Engineer: The target is ferredoxin--NADP reductase from Oenococcus oeni.

Target sequence: MDNEIFDIAIIGAGPAGLFAQFYAGLRELKTALIEATPRIGGQITALYPEKTILDVAGFLGISGRDLVNELKLQTDLVDSKTFLNSEVTNLKKIASHFEIEINHHASFLAKSVIIASGNGSFSPRKIDVPGSSEAEQSGMLTYLLPGLSEVADKDFAVVGGGNTAVDYAVELIDHDCHVSLIHRRDNFRAMESSVTKLKNSRRTNFLTPMKITGLSPKKEKLEIELQSVPDGAVKRVSVDRLIGGFGFTASSRTINQWEEFPEQFNQGFLTNEAQMTSIAGIFAIGDASIYPGKSDLIATAFGEAPTAINQAVNYFDPDRGGPQHSTSLNKKEVFKHDRIKSRYNS

Starting minibinder: MEVKIEVRIRKDGTTFEYVYFVDSPEELRLILEFLLWLLEFENPEEVEIRVRADDPELAREILERLREILRELGFRNVRIETRGNEITLRAER

This is the structural model for those sequences.
Amino acid sequence: MDNEIFDIAIIGAGPAGLFAQFYAGLRELKTALIEATPRIGGQITALYPEKTILDVAGFLGISGRDLVNELKLQTDLVDSKTFLNSEVTNLKKIASHFEIEINHHASFLAKSVIIASGNGSFSPRKIDVPGSSEAEQSGMLTYLLPGLSEVADKDFAVVGGGNTAVDYAVELIDHDCHVSLIHRRDNFRAMESSVTKLKNSRRTNFLTPMKITGLSPKKEKLEIELQSVPDGAVKRVSVDRLIGGFGFTASSRTINQWEEFPEQFNQGFLTNEAQMTSIAGIFAIGDASIYPGKSDLIATAFGEAPTAINQAVNYFDPDRGGPQHSTSLNKKEVFKHDRIKSRYNS
Amino acid sequence: MEVKIEVRIRKDGTTFEYVYFVDSPEELRLILEFLLWLLEFENPEEVEIRVRADDPELAREILERLREILRELGFRNVRIETRGNEITLRAER
Repeated sequence: MDNEIFDIAIIGAGPAGLFAQFYAGLRELKTALIEATPRIGGQITALYPEKTILDVAGFLGISGRDLVNELKLQTDLVDSKTFLNSEVTNLKKIASHFEIEINHHASFLAKSVIIASGNGSFSPRKIDVPGSSEAEQSGMLTYLLPGLSEVADKDFAVVGGGNTAVDYAVELIDHDCHVSLIHRRDNFRAMESSVTKLKNSRRTNFLTPMKITGLSPKKEKLEIELQSVPDGAVKRVSVDRLIGGFGFTASSRTINQWEEFPEQFNQGFLTNEAQMTSIAGIFAIGDASIYPGKSDLIATAFGEAPTAINQAVNYFDPDRGGPQHSTSLNKKEVFKHDRIKSRYNS
Repeated sequence: MEVKIEVRIRKDGTTFEYVYFVDSPEELRLILEFLLWLLEFENPEEVEIRVRADDPELAREILERLREILRELGFRNVRIETRGNEITLRAER
């Protein structure tokens, strides 16, 4: 199992990476989709899931959330592997393959690599209070949602007043967590429907207007010291985890530590018309790629993904033959999908 | 050529910051095209862009281009302030 070699490793599960995973499945390739965060959808899901996107072909307006859901439905039609909570911490050439290191620990091999991680990392804005470094090192302070499969009944705190913090809180209560929502004001600058959902939930505790003044990781829990904004009164709460929802800034720290680090221009990887980077067998698509005349649109990334996949096949298996049509999938399995059945039966 | 571009946007009470370092005219063109996409996609309430360049005339050319971008995207009250070799552009909807 760990000795298996993937045809293509796809780094990043934003729209570009998701479509590349689907298209590679249509080519019957063995792929690994690798995402550093616990969720697919990339920056769309993390930052602006409710924003209407007007320039994705085939949709007369679609929210970021709905776009990711449609892409997920496509990837569900193909047999591929997705690794969440998996940061690529090193990329190294070994003979004719690439070794992809995950979380400084595990690794696997691929014949080619597609970088779809966006234009630099958007790093979360971090809290800076006494004890915050220790809390982060312990894993009790994070800035992204954890994997949601085993979080039921855990106590979370989320700090922030915008869509990021509110969206984190909504996801947590939808997975049966208890959430203390901490903000320096009583009003939230977030989607009204989401705030209302939190106010109507027995699982939400609003700690506003308050600010965090200290963090103390204990053996099993994180102690949070809060200060009331109006009168300075101190309060302490204990939670399993604290998640910071303060928004993001650009960062490229981890990627530039790879042994195989392709040539960059302004945090994007320079590519040719085949989407190949300066390193043979490594490709870049979406906002991770840059070239003369590039438009940084989702529609452009959707065109780049098939090019990169087909050129990766040319790289590692030039005798394989040209791309197959989507109709090469088992039509009976595809027609069993509820969406597709509804279209043909109505 | 050394140009630093700092972009701060505010959307729904949250502030996001972006920093770009530009070493060539080709990089500058590509960064400006990327900023157009970013601002269109984010659709923020407020934008602040600071440009620091060794050549003050280059900094003004960059901000004129950014000013045009913001007007095309529907921002109003675009204001420019200059302090030494740093030029700040502010706009809001």

Analyst: Every structure and change in binding discussed here is predicted, not measured.

Engineer: What consequence do tryptophan in place of the binder's Phe21, isoleucine in place of Ser24 and aspartate in place of Asn43 have for binding?

Analyst: None is predicted; the variant fares as poorly as the start. Position 21 lies in the second strand and the others in loops. Neither design docks in a reliable orientation, so there are no contacts to interpret. The start remains the running best.

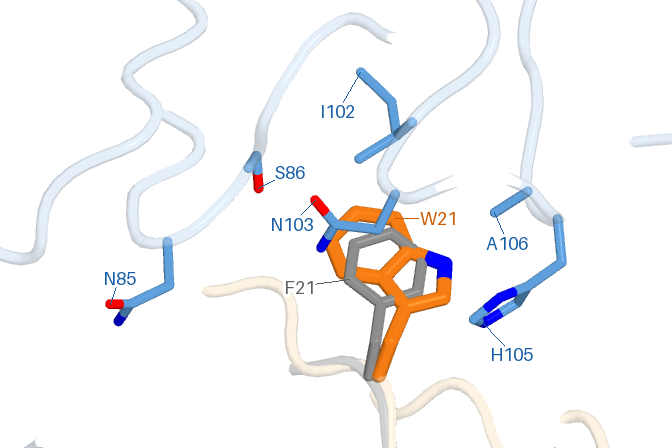
Tryptophan (orange) in place of Phe21 (gray), near target Asn85, Ile102 and His105 (blue), with the old binder overlaid on the new pose. These views use one predicted model apiece and draw its polar contacts as dashes; a bond that most other predictions lack is treated as absent in the text.

Engineer: Do lysine in place of Phe16, tryptophan in place of Val19 and phenylalanine in place of Tyr20 sacrifice binding strength?

Analyst: No, predicted strength improves greatly, and the binder now has a defined pose. All three sit in its second strand. Lys16 forms a salt bridge with target Asp76 and hydrogen bonds to Thr75, although the target's positive Lys72 is close. Trp19 rests against target Met1 and Phe83 while its backbone pairs with Thr82 and Leu84, and Phe20 touches target Leu84. This suggests strand pairing supported by charge and aromatic packing, but no single mutation can take the credit. All three carry forward.

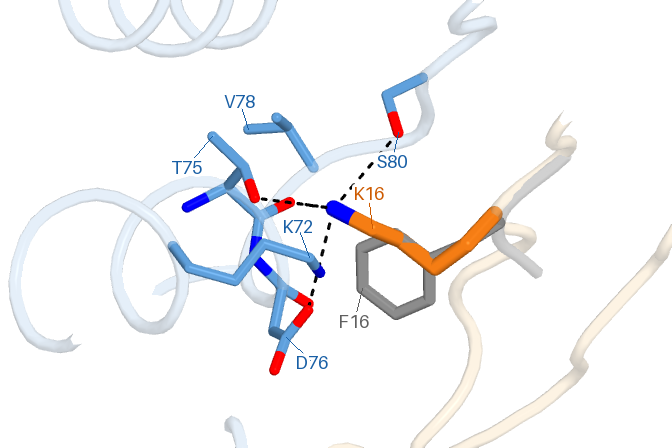
Lysine in place of Phe16, near target Lys72, Thr75 and Asp76, with the old binder overlaid on the new pose.

Engineer: Evaluate methionine in place of Lys16, isoleucine in place of Trp19 and tyrosine in place of Phe21 against the running best.

Analyst: The variant probably underperforms it in predicted binding. The binder shifts, and none of these strand positions keeps a stable contact. The salt bridge to target Asp76 goes, as do position 19's backbone pairing and position 21's packing against target Ile102 and Ala106. Removing the charge or the large ring may be responsible, but their effects cannot be separated. The mutations are dropped.

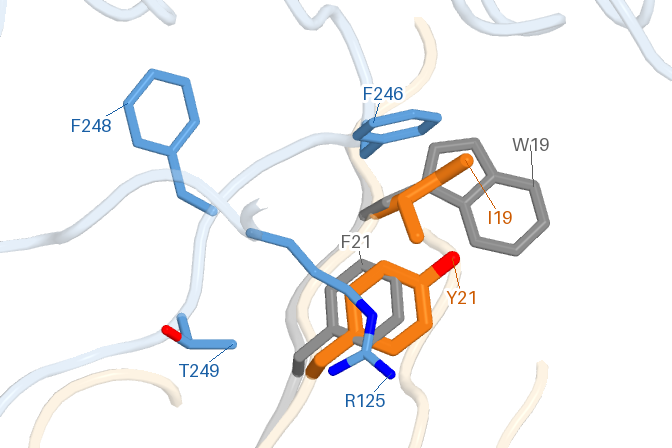
Tyrosine in place of Phe21 and isoleucine in place of Trp19, with target Arg125, Phe246 and Phe248 and the old binder overlaid on the new pose.

Engineer: Claim: the variant with asparagine in place of Asp12 and methionine in place of Phe34 binds about as well as the running best. True or false?

Analyst: False; it is predicted to bind better. In a binder loop, Asp12 sits near the target's Asp338, whereas neutral Asn12 touches His337. In the first helix, Phe34 lies against target Arg39, Ile40 and Leu84, while Met34 meets Pro38, Arg39 and Leu144. Relief of charge repulsion or the fit of a more flexible side chain could explain the gain. Both mutations stay.

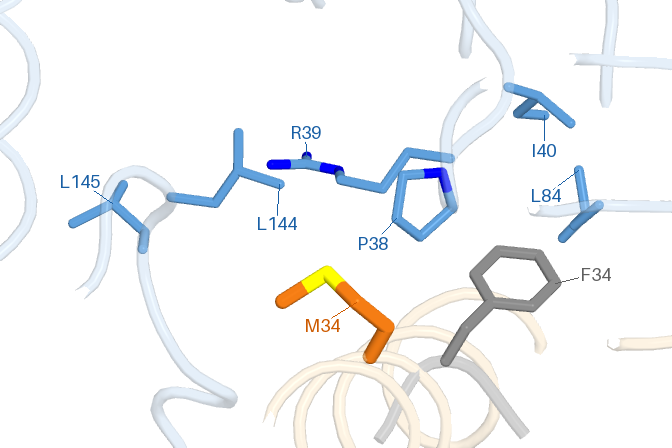
Methionine in place of Phe34, near target Pro38, Arg39 and Leu144.

Engineer: Does tryptophan in place of Phe41 weaken or strengthen the association?

Analyst: Neither, in the prediction. In the first helix, Phe41 already contacts target Ile40, Asn69 and Lys72. The larger ring adds target Val68 and a hydrogen bond to Asn69, but contacts with His337 and Ser138 disappear elsewhere, perhaps offsetting that. Phe41 stays.

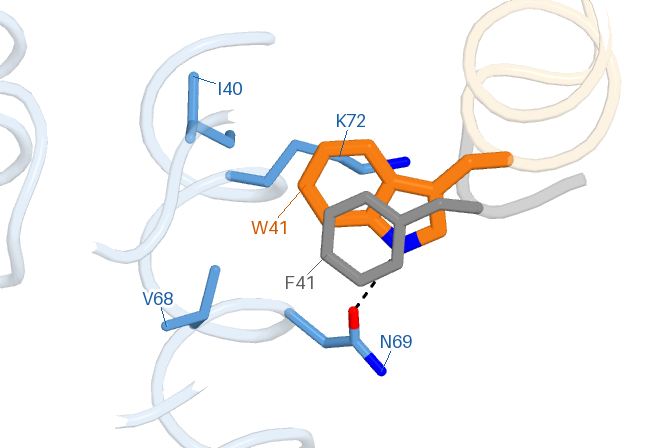
Tryptophan in place of Phe41, beside target Ile40, Val68, Asn69 and Lys72.

Engineer: What's glutamate in place of Arg8 likely to do to binding?

Analyst: Likely nothing, as modelled. Neither side chain at this first-strand position engages the target consistently, which may be why reversing the charge matters so little. The running best stands.

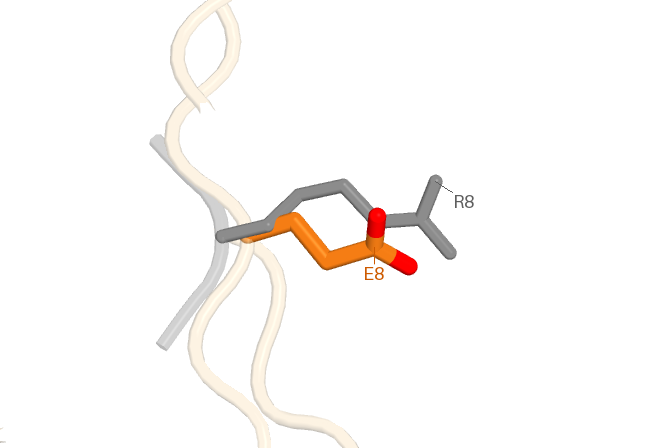
Glutamate in place of Arg8, with no target residue near enough to show.

Engineer: What consequence do glutamine in place of Asn12 and leucine in place of Arg29 have?

Analyst: None; computed binding is about the same. The longer amide in the loop still touches target His337. In the first helix, leucine gives up arginine's contacts with target Ser138 and Gly139, including a backbone hydrogen bond, so these appear dispensable. Neither mutation is kept.

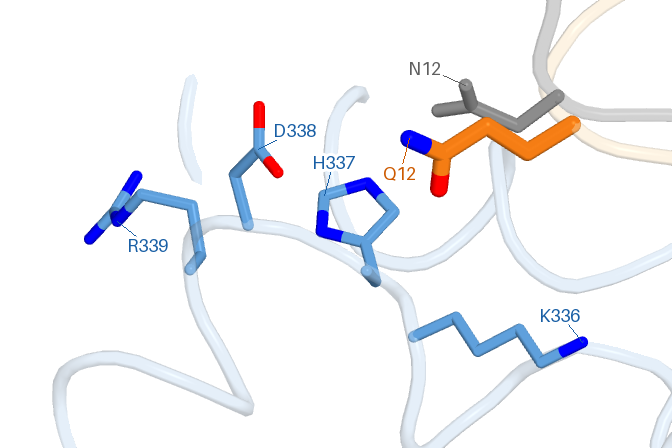
Glutamine in place of Asn12, near target Lys336, His337 and Asp338.

Engineer: Do lysine in place of Thr14, tyrosine in place of Trp19 and tyrosine in place of Phe20 sacrifice binding strength?

Analyst: No, predicted strength improves. Along the second strand, Lys14 still lies against target Leu77 and Val78, though without threonine's hydrogen bond to the Asp76 backbone. Tyr19 preserves the backbone pairing and the contact with target Phe83, and adds Lys81. Tyr20, the starting residue restored, touches target Leu84 as phenylalanine does. Tyrosine may suit a partly exposed surface, but these small contact changes do not clearly explain the gain. All three carry forward.

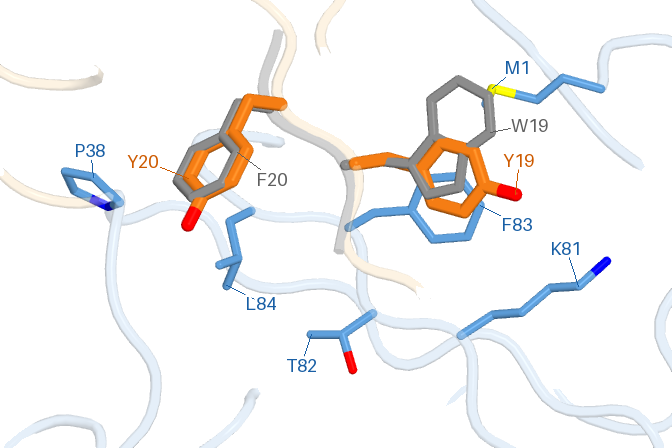
Tyrosines in place of Trp19 and Phe20, near target Lys81, Phe83 and Leu84.

Engineer: Evaluate how arginine in place of Glu6 affects this binder.

Analyst: It probably matches the running best in predicted binding. As at position 8, this first-strand site has no lasting target contact with either charge. Glu6 stays.

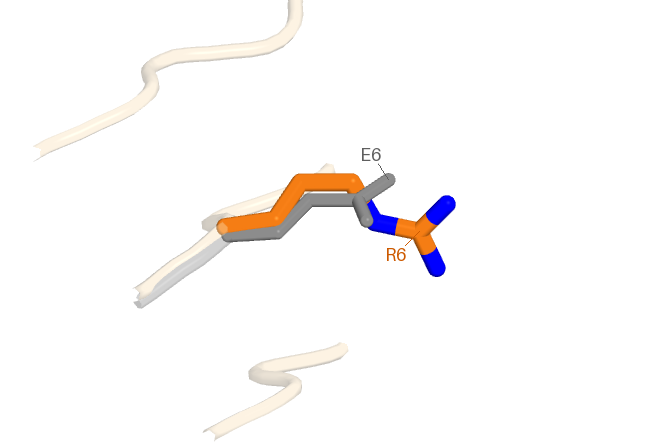
Arginine in place of Glu6, with no target residue near enough to show.

Engineer: Claim: the variant with tryptophan in place of Lys11 and the running best bind about equally. True or false?

Analyst: True, according to the prediction. Lys11, in the first strand, forms a salt bridge with target Asp76 but also sits near Lys72. Tryptophan removes both attraction and repulsion, lies against target Asp76, His337 and Ile340, and hydrogen bonds to His337. It looks like an even trade, and Lys11 stays.

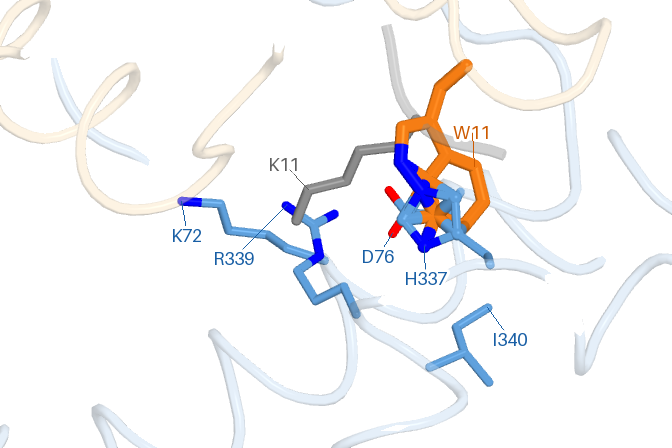
Tryptophan in place of Lys11, near target Asp76, His337 and Ile340.

Engineer: Do aspartate in place of Asn12 and tryptophan in place of Phe41 weaken or strengthen the association?

Analyst: They are expected to do neither. Asp12 keeps the loop's contact with target His337 and adds a hydrogen bond to it. Trp41 covers much the same patch as phenylalanine and hydrogen bonds to target Asn69. Aspartate's return at no evident cost makes charge relief a less convincing explanation for the earlier gain with Asn12 and Met34. Neither mutation is kept.

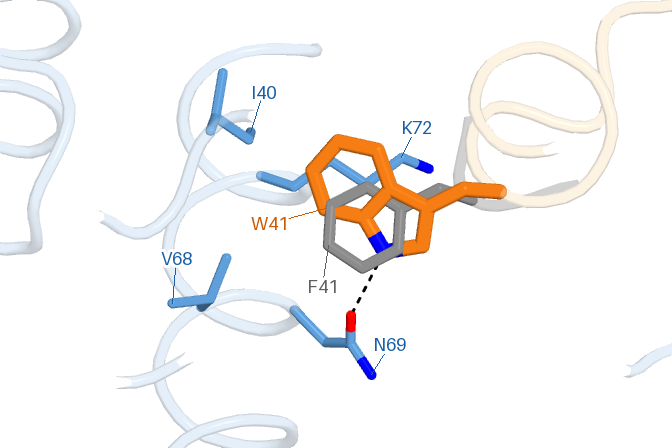
Tryptophan in place of Phe41, with target Ile40, Val68, Asn69 and Lys72.

Engineer: What are glutamate in place of Trp37 and tryptophan in place of Phe41 likely to do to binding?

Analyst: Likely enhance it, as modelled. In the first helix, Trp37 leans on target Arg39 and Gly147; glutamate keeps the glycine contact and forms a salt bridge with the arginine. Trp41 touches target Asn69, Lys72 and Leu73, leaving Ile40 and Val68. Since Trp41 alone makes no difference in an earlier design, the new charge pair is the likelier cause, though the two mutations may cooperate. Both carry forward.

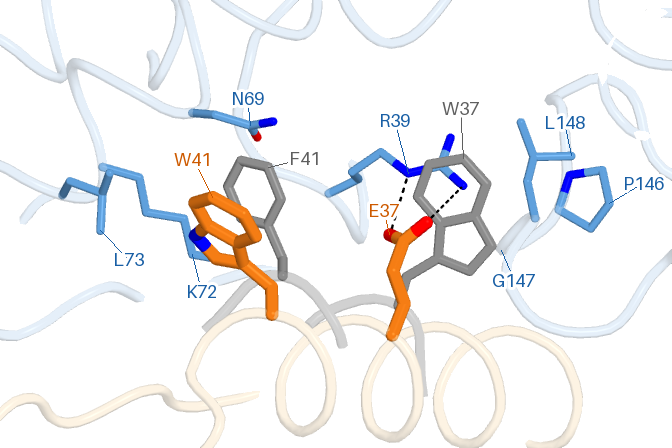
Glutamate in place of Trp37 and tryptophan in place of Phe41, near target Arg39, Lys72, Leu73 and Gly147.

Engineer: What consequence does leucine in place of Phe21 have?

Analyst: Essentially none is predicted. This second-strand position loses contact with target Met1 and Phe83 and its backbone pairing with Leu84, but keeps a hydrogen bond to Asn85 and reaches Ile102. One hydrophobic contact seems to substitute for another. Phe21 stays.

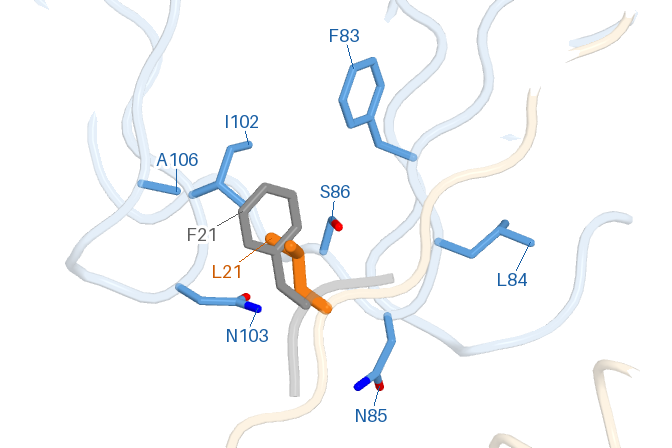
Leucine in place of Phe21, near target Phe83, Asn85 and Ile102.

Engineer: Does aspartate in place of Trp41 sacrifice binding strength?

Analyst: No, predicted strength is preserved. The helix exchanges packing against target Asn69, Lys72 and Leu73 for a salt bridge with Lys72, which plausibly compensates for the missing ring. The running best keeps Trp41.

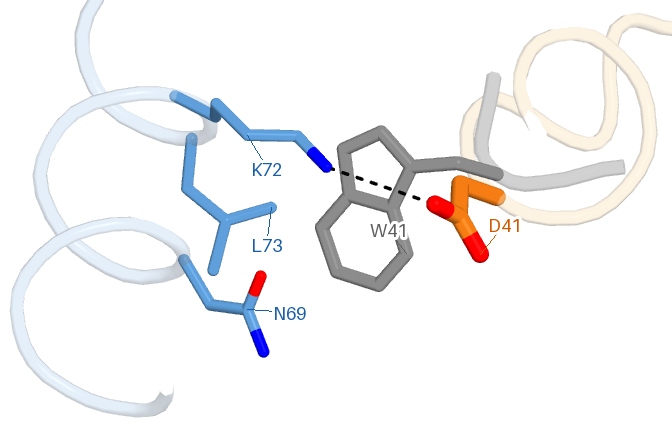
Aspartate in place of Trp41, beside target Asn69, Lys72 and Leu73.

Engineer: Which design is best overall?

Analyst: The one carrying Asn12, Lys14, Lys16, Tyr19, Met34, Glu37 and Trp41. It has a confidently modelled interface and is predicted to bind far better than the start.

Its sequence: MEVKIEVRIRKNGKTKEYYYFVDSPEELRLILEMLLELLEWENPEEVEIRVRADDPELAREILERLREILRELGFRNVRIETRGNEITLRAER

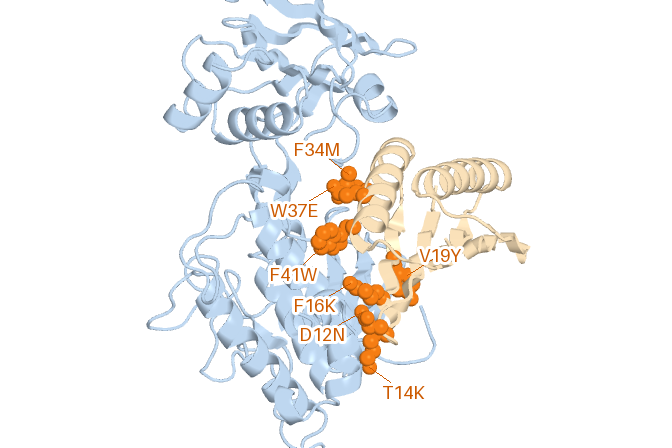
The whole final complex, with the target pale blue, the binder pale orange and side chains that differ from the start as orange spheres.

Engineer: What does this target want from a binder?

Analyst: The predictions favor a strand, binder positions 15 to 21, whose backbone pairs with target Ser80, Thr82 and Leu84. The favored combination has lysine at 16 facing target Asp76, lysine at 14 against Leu77 and Val78, and aromatics at 19 and 20 against Phe83 and Leu84, both tyrosine in the best design. These preferences come from grouped mutations. Position 21 accepts phenylalanine or leucine.

On the binder's first helix, the predictions favor flexible, hydrophobic methionine at 34 beside target Pro38, and glutamate at 37 opposite target Arg39. Position 41 takes either an aromatic ring or an aspartate next to target Lys72.

They argue, with some doubt, against removing the charge at 16 and the ring at 19 while also putting tyrosine at 21. They show no benefit from reversing charges at 6 or 8, away from the interface, and extra contacts from a bulkier side chain do not by themselves promise better predicted binding.